Interviewer: The target is acyloxyacyl hydrolase from Rhodobacterales, possibly one domain of it: MKRHLISLLACGLGLPGSALADSSVIGLTRDGTNRGSGIVAEYHWTGALAEGDRFTAGWATSVLADNNHNGFVGFGVSAEYQISGQNFIEASFMPGYYKEGDVDLGGHMHFRSTLGIGTNITDSAALSFAFSHISNGGLNDRNPGMDMVMLRLTRRY

The starting minibinder is: FYSATNVKGALLAAKGKAKEGIKLLEDELKRLEDDDDSDDDDILETKLFLIAVRAWDYISNKADSNQ

In silico complex, binder last:
């Protein structure tokens, strides 16, 4: 994706003026309950909301699609805590839109929560493993939810 | 959980050896597809890892060229 397109997307979403995305995630997802396997892709604006010695919080946008033809697109917040120079915890919360394929989760408005642990492999690359949950938060009477594990590759620019 | 070979492919990519990771995944996919007893879920998993590592390689090369 060209730098201009990333900047325009961030501006269109109303992000702060320093809001060029500064990392990407490509990940693999597994929904064991429905035998779903998929891909997640994310852009992050790390530190845009908070930045400390070991802690960052910022905006993130994410898309997910699986082989059961389900999709999710979300925008929300993500945080990282560096346990050491090598290892980190990550968490995110993303309101978004769920597109039903084979799995009915009760409506379109959903919320994805992710919690993971990872390691910095190089100065610009990380690998993490995460647990994620998609729920409509009770906005619909039917709320079965979706639980996933993720293997995540992060590229920091 | 994910197979060890597929995770190794992803780890090679993160180490900056994406071409080796892709080769490992391509070889694994061929092995699974040539074996009539292979589970379709294993084939799908390996295909998805290959897509992900190729996307990673593209993103990483583009980021490096835009520095």
């Amino acid at each position: 994706m060209k730098r201009h397109l990333i900047s325009l997307l961030a501006c269109g979403l109303g992000l702060p003026g320093s809001a060029l995305a500064d990392s990407s995630v490509i990940g693999l997802t597994r929904d064991g309950t429905n035998r779903g396997s998929g891909i997640v892709a994310e852009y992050h604006w790390t530190g845009a909301l908070a930045e400390g010695d070991r802690f960052t919080a910022g905006w993130a946008t994410s898309v997910l699609a699986d082989n059961n033809h389900n999709g999710f697109v979300g925008f929300g917040v993500s945080a990282e805590y560096q346990i050491s120079g090598q290892n980190f915890i990550e968490a995110s919360f993303m309101p978004g839109y769920y597109k039903e394929g084979d799995v009915d989760l009760g409506g379109h408005m959903h919320f994805r929560s992710t919690l993971g642990i990872g390691t910095n492999i190089t100065d610009s690359a990380a690998l993490s493993f995460a647990f994620s949950h998609i729920s409509n938060g009770g906005l619909n009477d039917r709320n079965p939810g979706m639980d996933m594990v993720m293997l995540r590759l992060t590229r920091r620019y | 959980f994910y197979s060890a070979t597929n995770v190794k492919g992803a780890l090679l990519a993160a180490k900056g050896k994406a071409k080796e990771g892709i080769k490992l995944l391509e070889d694994e996919l061929k092995r699974l597809e040539d074996d009539d007893d292979s589970d379709d879920d294993d084939i799908l998993e390996t295909k998805l890892f290959l897509i992900a590592v190729r996307a990673w390689d593209y993103i990483s090369n583009k980021a490096d060229s835009n520095q």

Designer: Every structure and outcome here is a computed prediction, not a measurement.

Interviewer: Does p.Leu44Met make this a weaker binder?

Designer: Not weaker; stronger, by prediction. In the binder's third helix, Leu44 rests against the target's Asn67. The more flexible methionine only grazes Asn67 and Ser37, while the binder's Phe1 gains contact with the target's Phe129. The local contacts hardly explain the gain, but this becomes the reference.

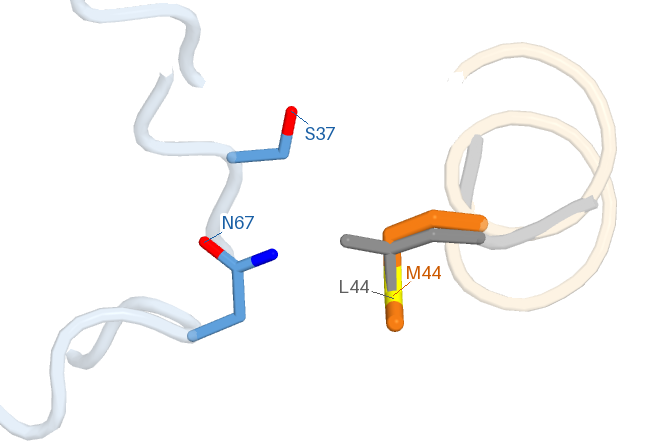
p.Leu44Met near the target's Ser37 and Asn67, with the old side chain gray, the new one orange and target residues blue. In every panel, a dashed line is a polar contact in that particular model; the text follows the consensus of the predictions, so the two can differ.

Interviewer: True or false: p.Leu48Lys with p.Trp56Phe costs binding.

Designer: True, the predicted loss is large. In the third helix, Leu48 covers the target's Ser37, Gly38 and Ile39, and Trp56 spans its Ala125, Leu153, Thr154 and Arg155. The variant cannot be placed reliably, and either mutation could be responsible.

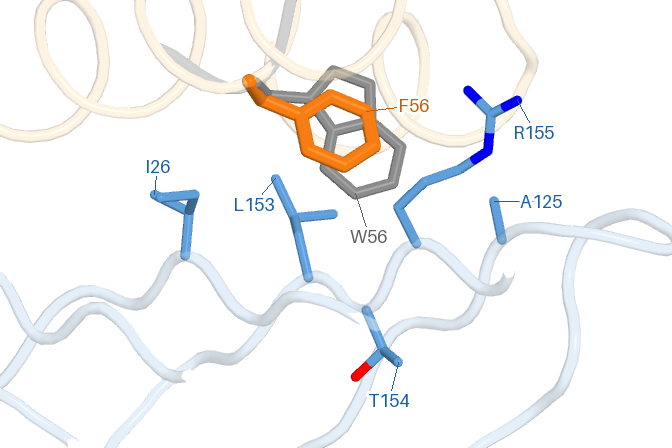
p.Trp56Phe overlaid on the earlier pose, with the target's Leu153, Thr154 and Arg155.

Interviewer: Is p.Leu48Lys alone a better binder than the reference?

Designer: No, it's predicted to be poorer. Lysine still reaches the target's Ser37 and Ile39 but leaves Gly38. Giving up leucine's nonpolar cover may outweigh a new salt bridge from the binder's Glu45 to the target's Arg30.

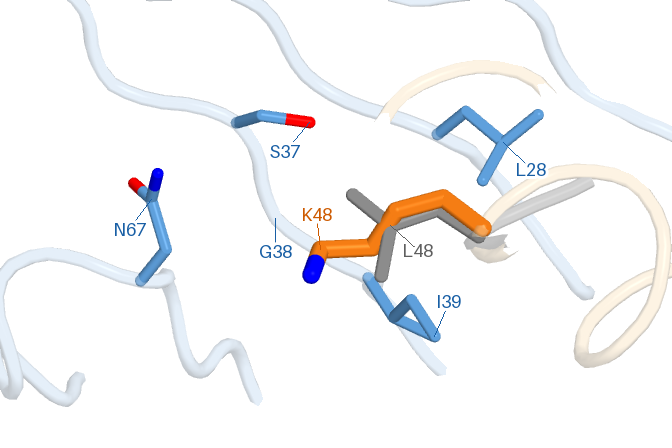
p.Leu48Lys beside the target's Ser37, Gly38 and Ile39.

Interviewer: Does p.Trp56Asn make the binder stickier?

Designer: No, far less sticky in the model, with no dependable placement. Small, polar asparagine probably cannot replace a broad ring lying over the target's Leu153 and Arg155.

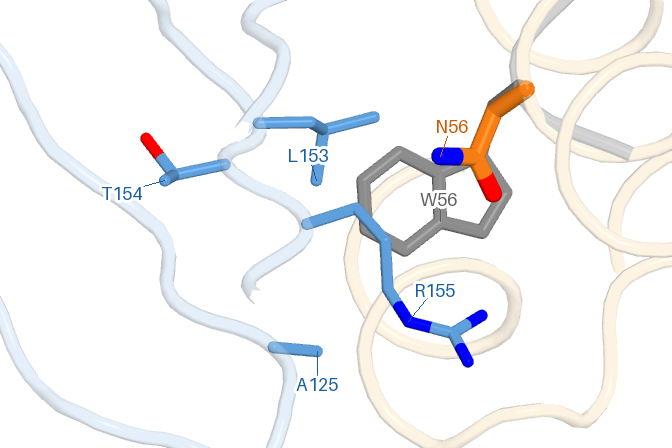
p.Trp56Asn overlaid on the earlier pose, with the target's Ala125, Leu153 and Arg155.

Interviewer: Is p.Phe49Val with p.Trp56Met and p.Ala63Trp beneficial, detrimental or neutral?

Designer: Strongly detrimental, as predicted, and the arrangement is uncertain. The binder gives up its rings at 56 and at 49, which covers the target's Leu28 and Leu151, and adds bulk where Ala63 meets the target's Tyr157. The blame can't be divided.

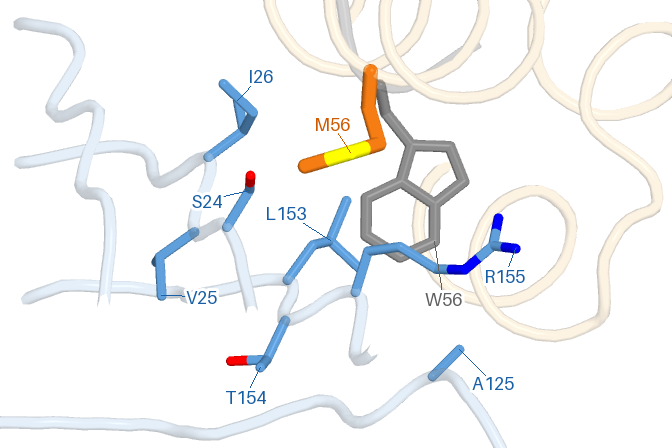
p.Trp56Met overlaid on the earlier pose, with the target's Ile26, Leu153 and Arg155.

Interviewer: Does p.Trp56Phe with p.Ser60Thr disrupt association?

Designer: Yes, severe disruption is predicted, with no convincing complex. The ring at 56 shrinks, and a branched side chain replaces Ser60, which only brushes the target's Arg155. Neither effect is isolated.

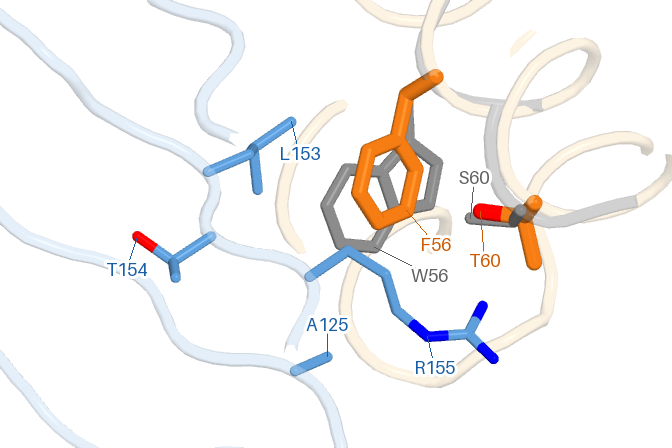
p.Trp56Phe and p.Ser60Thr overlaid on the earlier pose, near the target's Leu153 and Arg155.

Interviewer: Does p.Leu11Trp with p.Ala14Val weaken binding?

Designer: Yes, it's predicted to be much weaker. Both first-helix positions lean on the target's Ile121 in the reference. Now the binder sits differently: Trp11 meets the target's Ile39, while Val14 meets its Ser37 and Gly38 and makes a backbone hydrogen bond to its Asn67. The enlarged pair may not fit the original site.

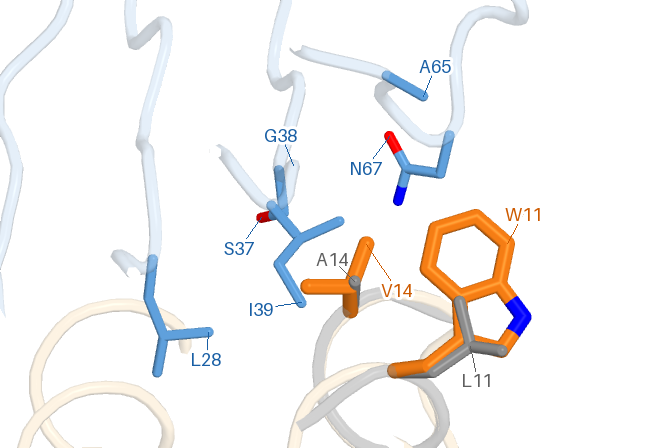
p.Leu11Trp and p.Ala14Val near the target's Ser37, Ile39 and Asn67, with the old binder overlaid on the new pose.

Interviewer: True or false: combining p.Leu11Tyr, p.Leu48Lys and p.Trp56Phe costs binding.

Designer: False; it gains predicted binding, and all three enter the reference. Tyr11 keeps the contact with the target's Ile121. Lys48 hydrogen-bonds to the target's Ser37 but leaves Ile39, and Phe56 holds its Leu153, Thr154 and Arg155 without Ala125. The binder's Phe1 contact lapses. Only Tyr11 separates this from step 2, so it rescues that pair, though the contacts don't show how.

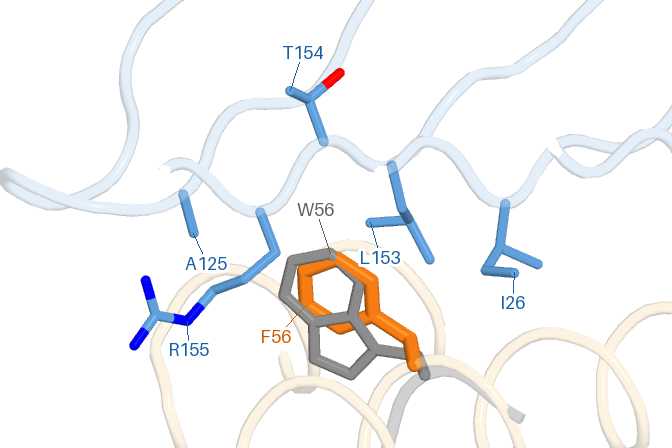
p.Trp56Phe against the target's Leu153, Thr154 and Arg155.

Interviewer: Does p.Ala10Phe with p.Lys15His and p.Phe49Ile give a better binder?

Designer: No, a far poorer one is predicted, without a trustworthy position. In the reference, Ala10 touches the target's Leu153, Lys15 its Ile121, and Phe49 its Leu28 and Leu151. Crowding at 10 or lost coverage at 15 or 49 could each contribute.

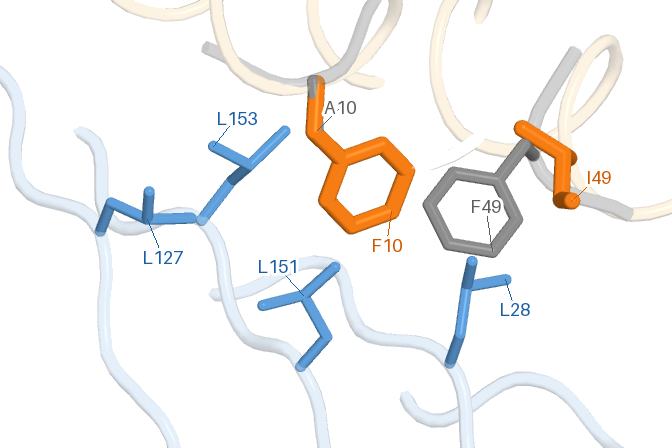
p.Ala10Phe and p.Phe49Ile near the target's Leu28, Leu151 and Leu153.

Interviewer: Is the binder stickier with p.Lys48Leu, p.Ala52Met and p.Phe56Trp?

Designer: No, much less sticky by prediction, and it shifts. Leu48 moves from the target's Ser37 to its Ile121 and Leu153, while Trp56 moves to its Leu28, Ser37 and Leu151. Where Ala52 touches only the target's Leu28, methionine also reaches Ile26, Leu151 and Arg152. That bulk may force the move, but the two reversions confound it.

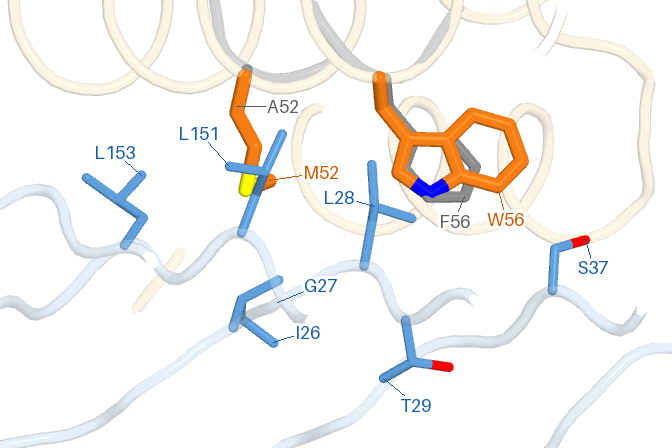
p.Phe56Trp and p.Ala52Met near the target's Ile26, Leu28 and Leu151, with the old binder overlaid on the new pose.

Interviewer: Which label fits p.Tyr2Phe with p.Gln67Asn: beneficial, detrimental or neutral?

Designer: Beneficial, in the prediction, and both are kept. In the binder's opening loop, Tyr2 touches the target's Leu151 and hydrogen-bonds to its Leu28 backbone. Phenylalanine loses that bond but nestles among Leu28, Thr29, Arg30, Phe129, Val149, Met150 and Leu151, a largely nonpolar patch. The binder's Lys48 leaves the target's Gly38. Binder residue 67 makes no lasting contact either way, so Phe2 is the likelier cause, though not isolated.

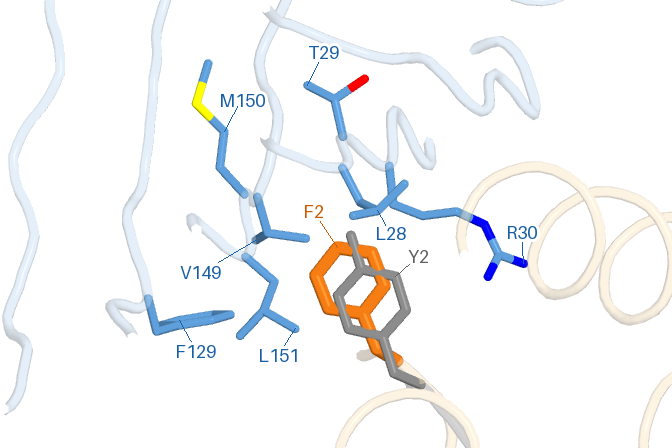
p.Tyr2Phe among the target's Leu28, Phe129, Val149 and Leu151.

Interviewer: Does p.Ala18Ser with p.Tyr58Ala disrupt association?

Designer: No, predicted association is promoted, and this becomes the reference. Neither position, in the second and third helices respectively, holds the target before or after. The binder's Ile59 gains the target's Ser24 and Arg155, so the effect may be an indirect settling of the helix.

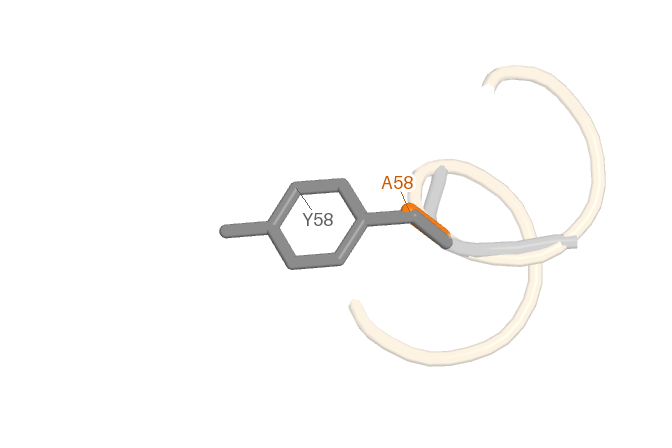
p.Tyr58Ala, with no target residue close enough to draw.

Interviewer: Is the p.Ala63Met binder weaker?

Designer: Yes, far weaker as modelled, with no clear placement. Late in the third helix, Ala63 sits against the target's Tyr157, where a long side chain may not fit.

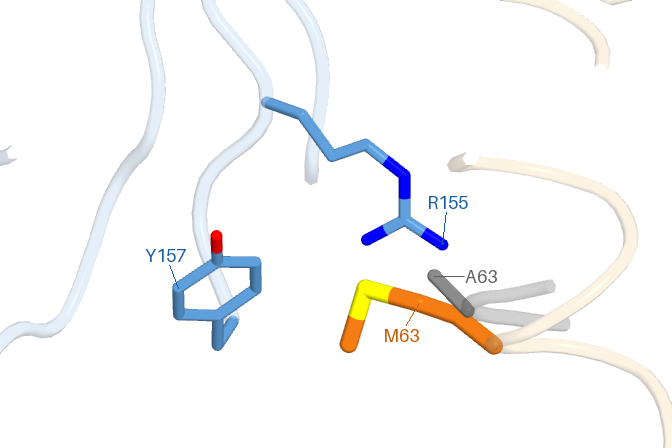
p.Ala63Met beside the target's Arg155 and Tyr157.

Interviewer: True or false: p.Val7Glu with p.Tyr11Asp costs binding.

Designer: True, much predicted binding is lost, and the complex is ill-defined. Val7 touches the target's Leu151, and Tyr11 its Ile121 and Leu127. Burying acidic groups against such greasy residues is probably costly.

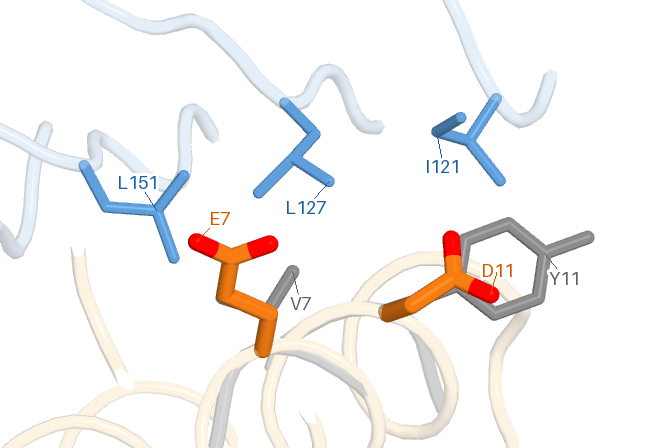
p.Val7Glu and p.Tyr11Asp overlaid on the earlier pose, with the target's Ile121, Leu127 and Leu151.

Interviewer: Does p.Ala55Val with p.Phe56Tyr and p.Ser60Ile beat the reference?

Designer: No, it's predicted to be far poorer and finds no reliable seat. Ala55 faces the target's Ile26, Phe56 its Leu153 to Arg155, and Ser60 the edge of Arg155. All three grow, so crowding is plausible, but no single culprit emerges.

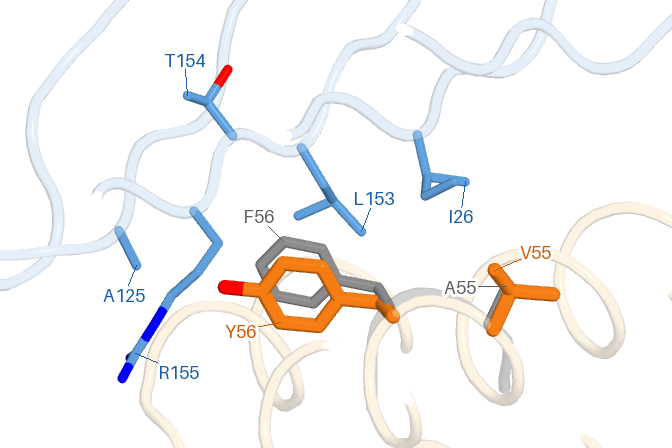
p.Ala55Val and p.Phe56Tyr near the target's Ile26, Leu153 and Arg155.

Interviewer: Does p.Glu45Trp make it stickier?

Designer: No, less sticky in the model. This third-helix position trades its salt bridge with the target's Arg30 for ring contacts with Arg30 and Ser37. The binder's Met44 gains the target's Ser37, but its Phe2 loses Leu28, Thr29 and Arg30. The added bulk apparently doesn't repay those losses.

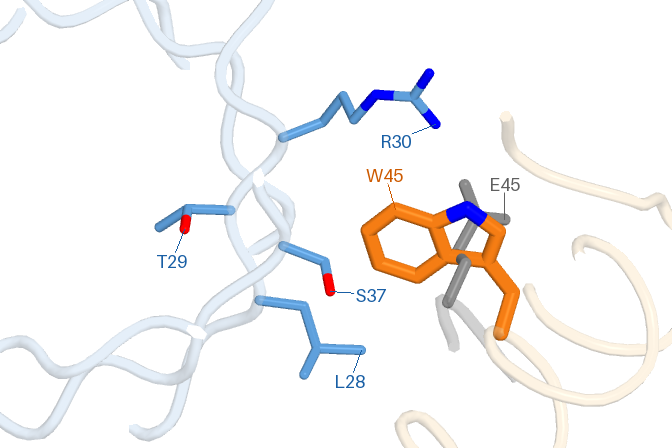
p.Glu45Trp beside the target's Arg30 and Ser37.

Interviewer: Is p.Phe56His beneficial, detrimental or neutral?

Designer: Heavily detrimental, by prediction, leaving the binder's position unresolved. Histidine is aromatic but smaller and more polar, so it likely suits the target's Leu153 less well.

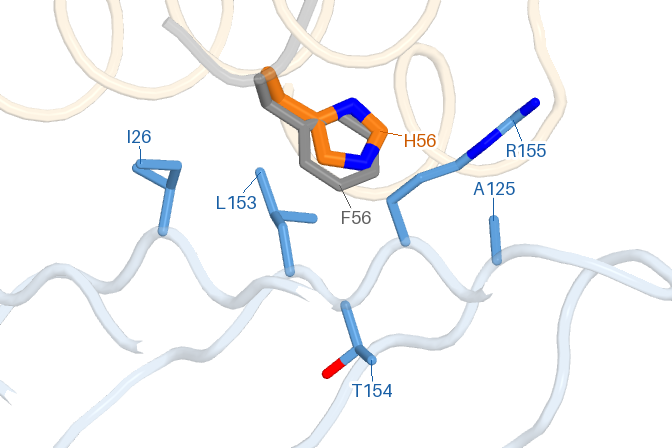
p.Phe56His near the target's Leu153, Thr154 and Arg155.

Interviewer: Does p.Phe56Asp disrupt association?

Designer: Yes, predicted association suffers greatly. Aspartate keeps the target's Leu153 and forms a salt bridge with Arg155, to which the binder's Ala13 adds a backbone hydrogen bond. But the target's Thr154 is released, and the binder's Phe1, Phe2 and Val7 each lose contact area. Charge pairing seems no substitute for the ring.

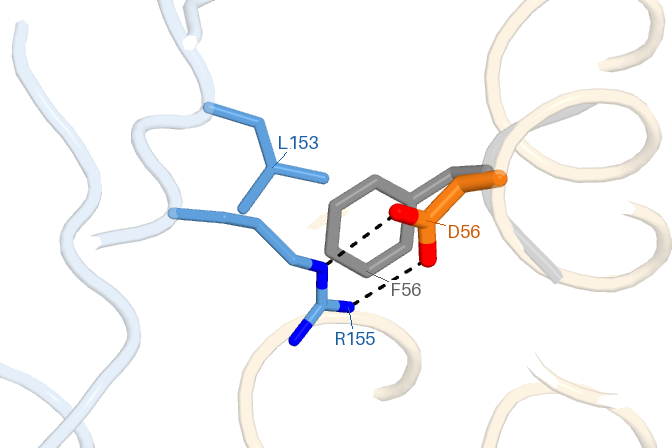
p.Phe56Asp with the target's Leu153 and Arg155, the old binder overlaid on the new pose.

Interviewer: Does p.Asp39Arg with p.Ala63Leu weaken binding?

Designer: Yes, greatly, according to the prediction. The binder's loop residue Asp39 skims the target's Arg35; arginine there brings positive charge near both Arg30 and Arg35. Leu63 touches the target's Arg155 as well as Tyr157, and Ser60 gains a hydrogen bond to Arg155, but the binder's Phe1, Met44 and Ile59 lose contacts. Repulsion and crowding may both matter.

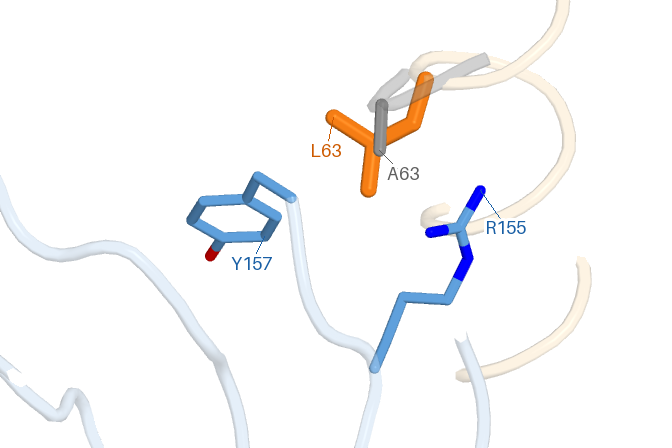
p.Ala63Leu beside the target's Arg155 and Tyr157.

Interviewer: Which design is best overall?

Designer: The reference from step 12, predicted to bind far better than the start, with a confidently modelled interface. It carries p.Tyr2Phe, p.Leu11Tyr, p.Ala18Ser, p.Leu44Met, p.Leu48Lys, p.Trp56Phe, p.Tyr58Ala and p.Gln67Asn.

Its sequence is: FFSATNVKGAYLAAKGKSKEGIKLLEDELKRLEDDDDSDDDDIMETKKFLIAVRAFDAISNKADSNN

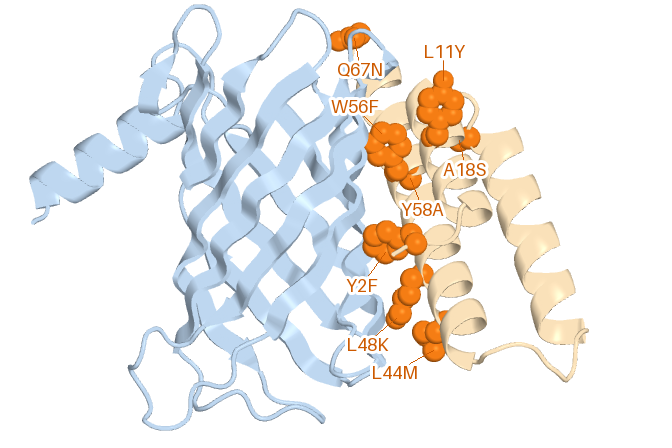
The final complex, with the target pale blue, the binder pale orange and side chains that differ from the start as orange spheres.

Interviewer: What does this target want from a binder?

Designer: The predictions favor nonpolar cover for its strands. That means the binder's Phe2 and Phe49 around the target's Leu28 and Leu151, Val7 on Leu151, Tyr11 on Ile121 and Leu127, and Ile59 on Ile26. Position 56 needs a large hydrophobic ring over the target's Leu153 to Arg155. Phenylalanine there and lysine at 48 are favored only alongside Tyr11.

They also favor acidic binder residues at 41, 45 and 64, pairing with the target's Arg35, Arg30 and Arg155 respectively. Alanine suits binder position 63, and probably 10, 14, 52 and 55, although those are only enlarged in combinations. The predictions argue against bulk at those close contacts, small polar residues at 56, acids on the first helix's nonpolar face, and probably positive charge at binder position 39, near the target's arginines.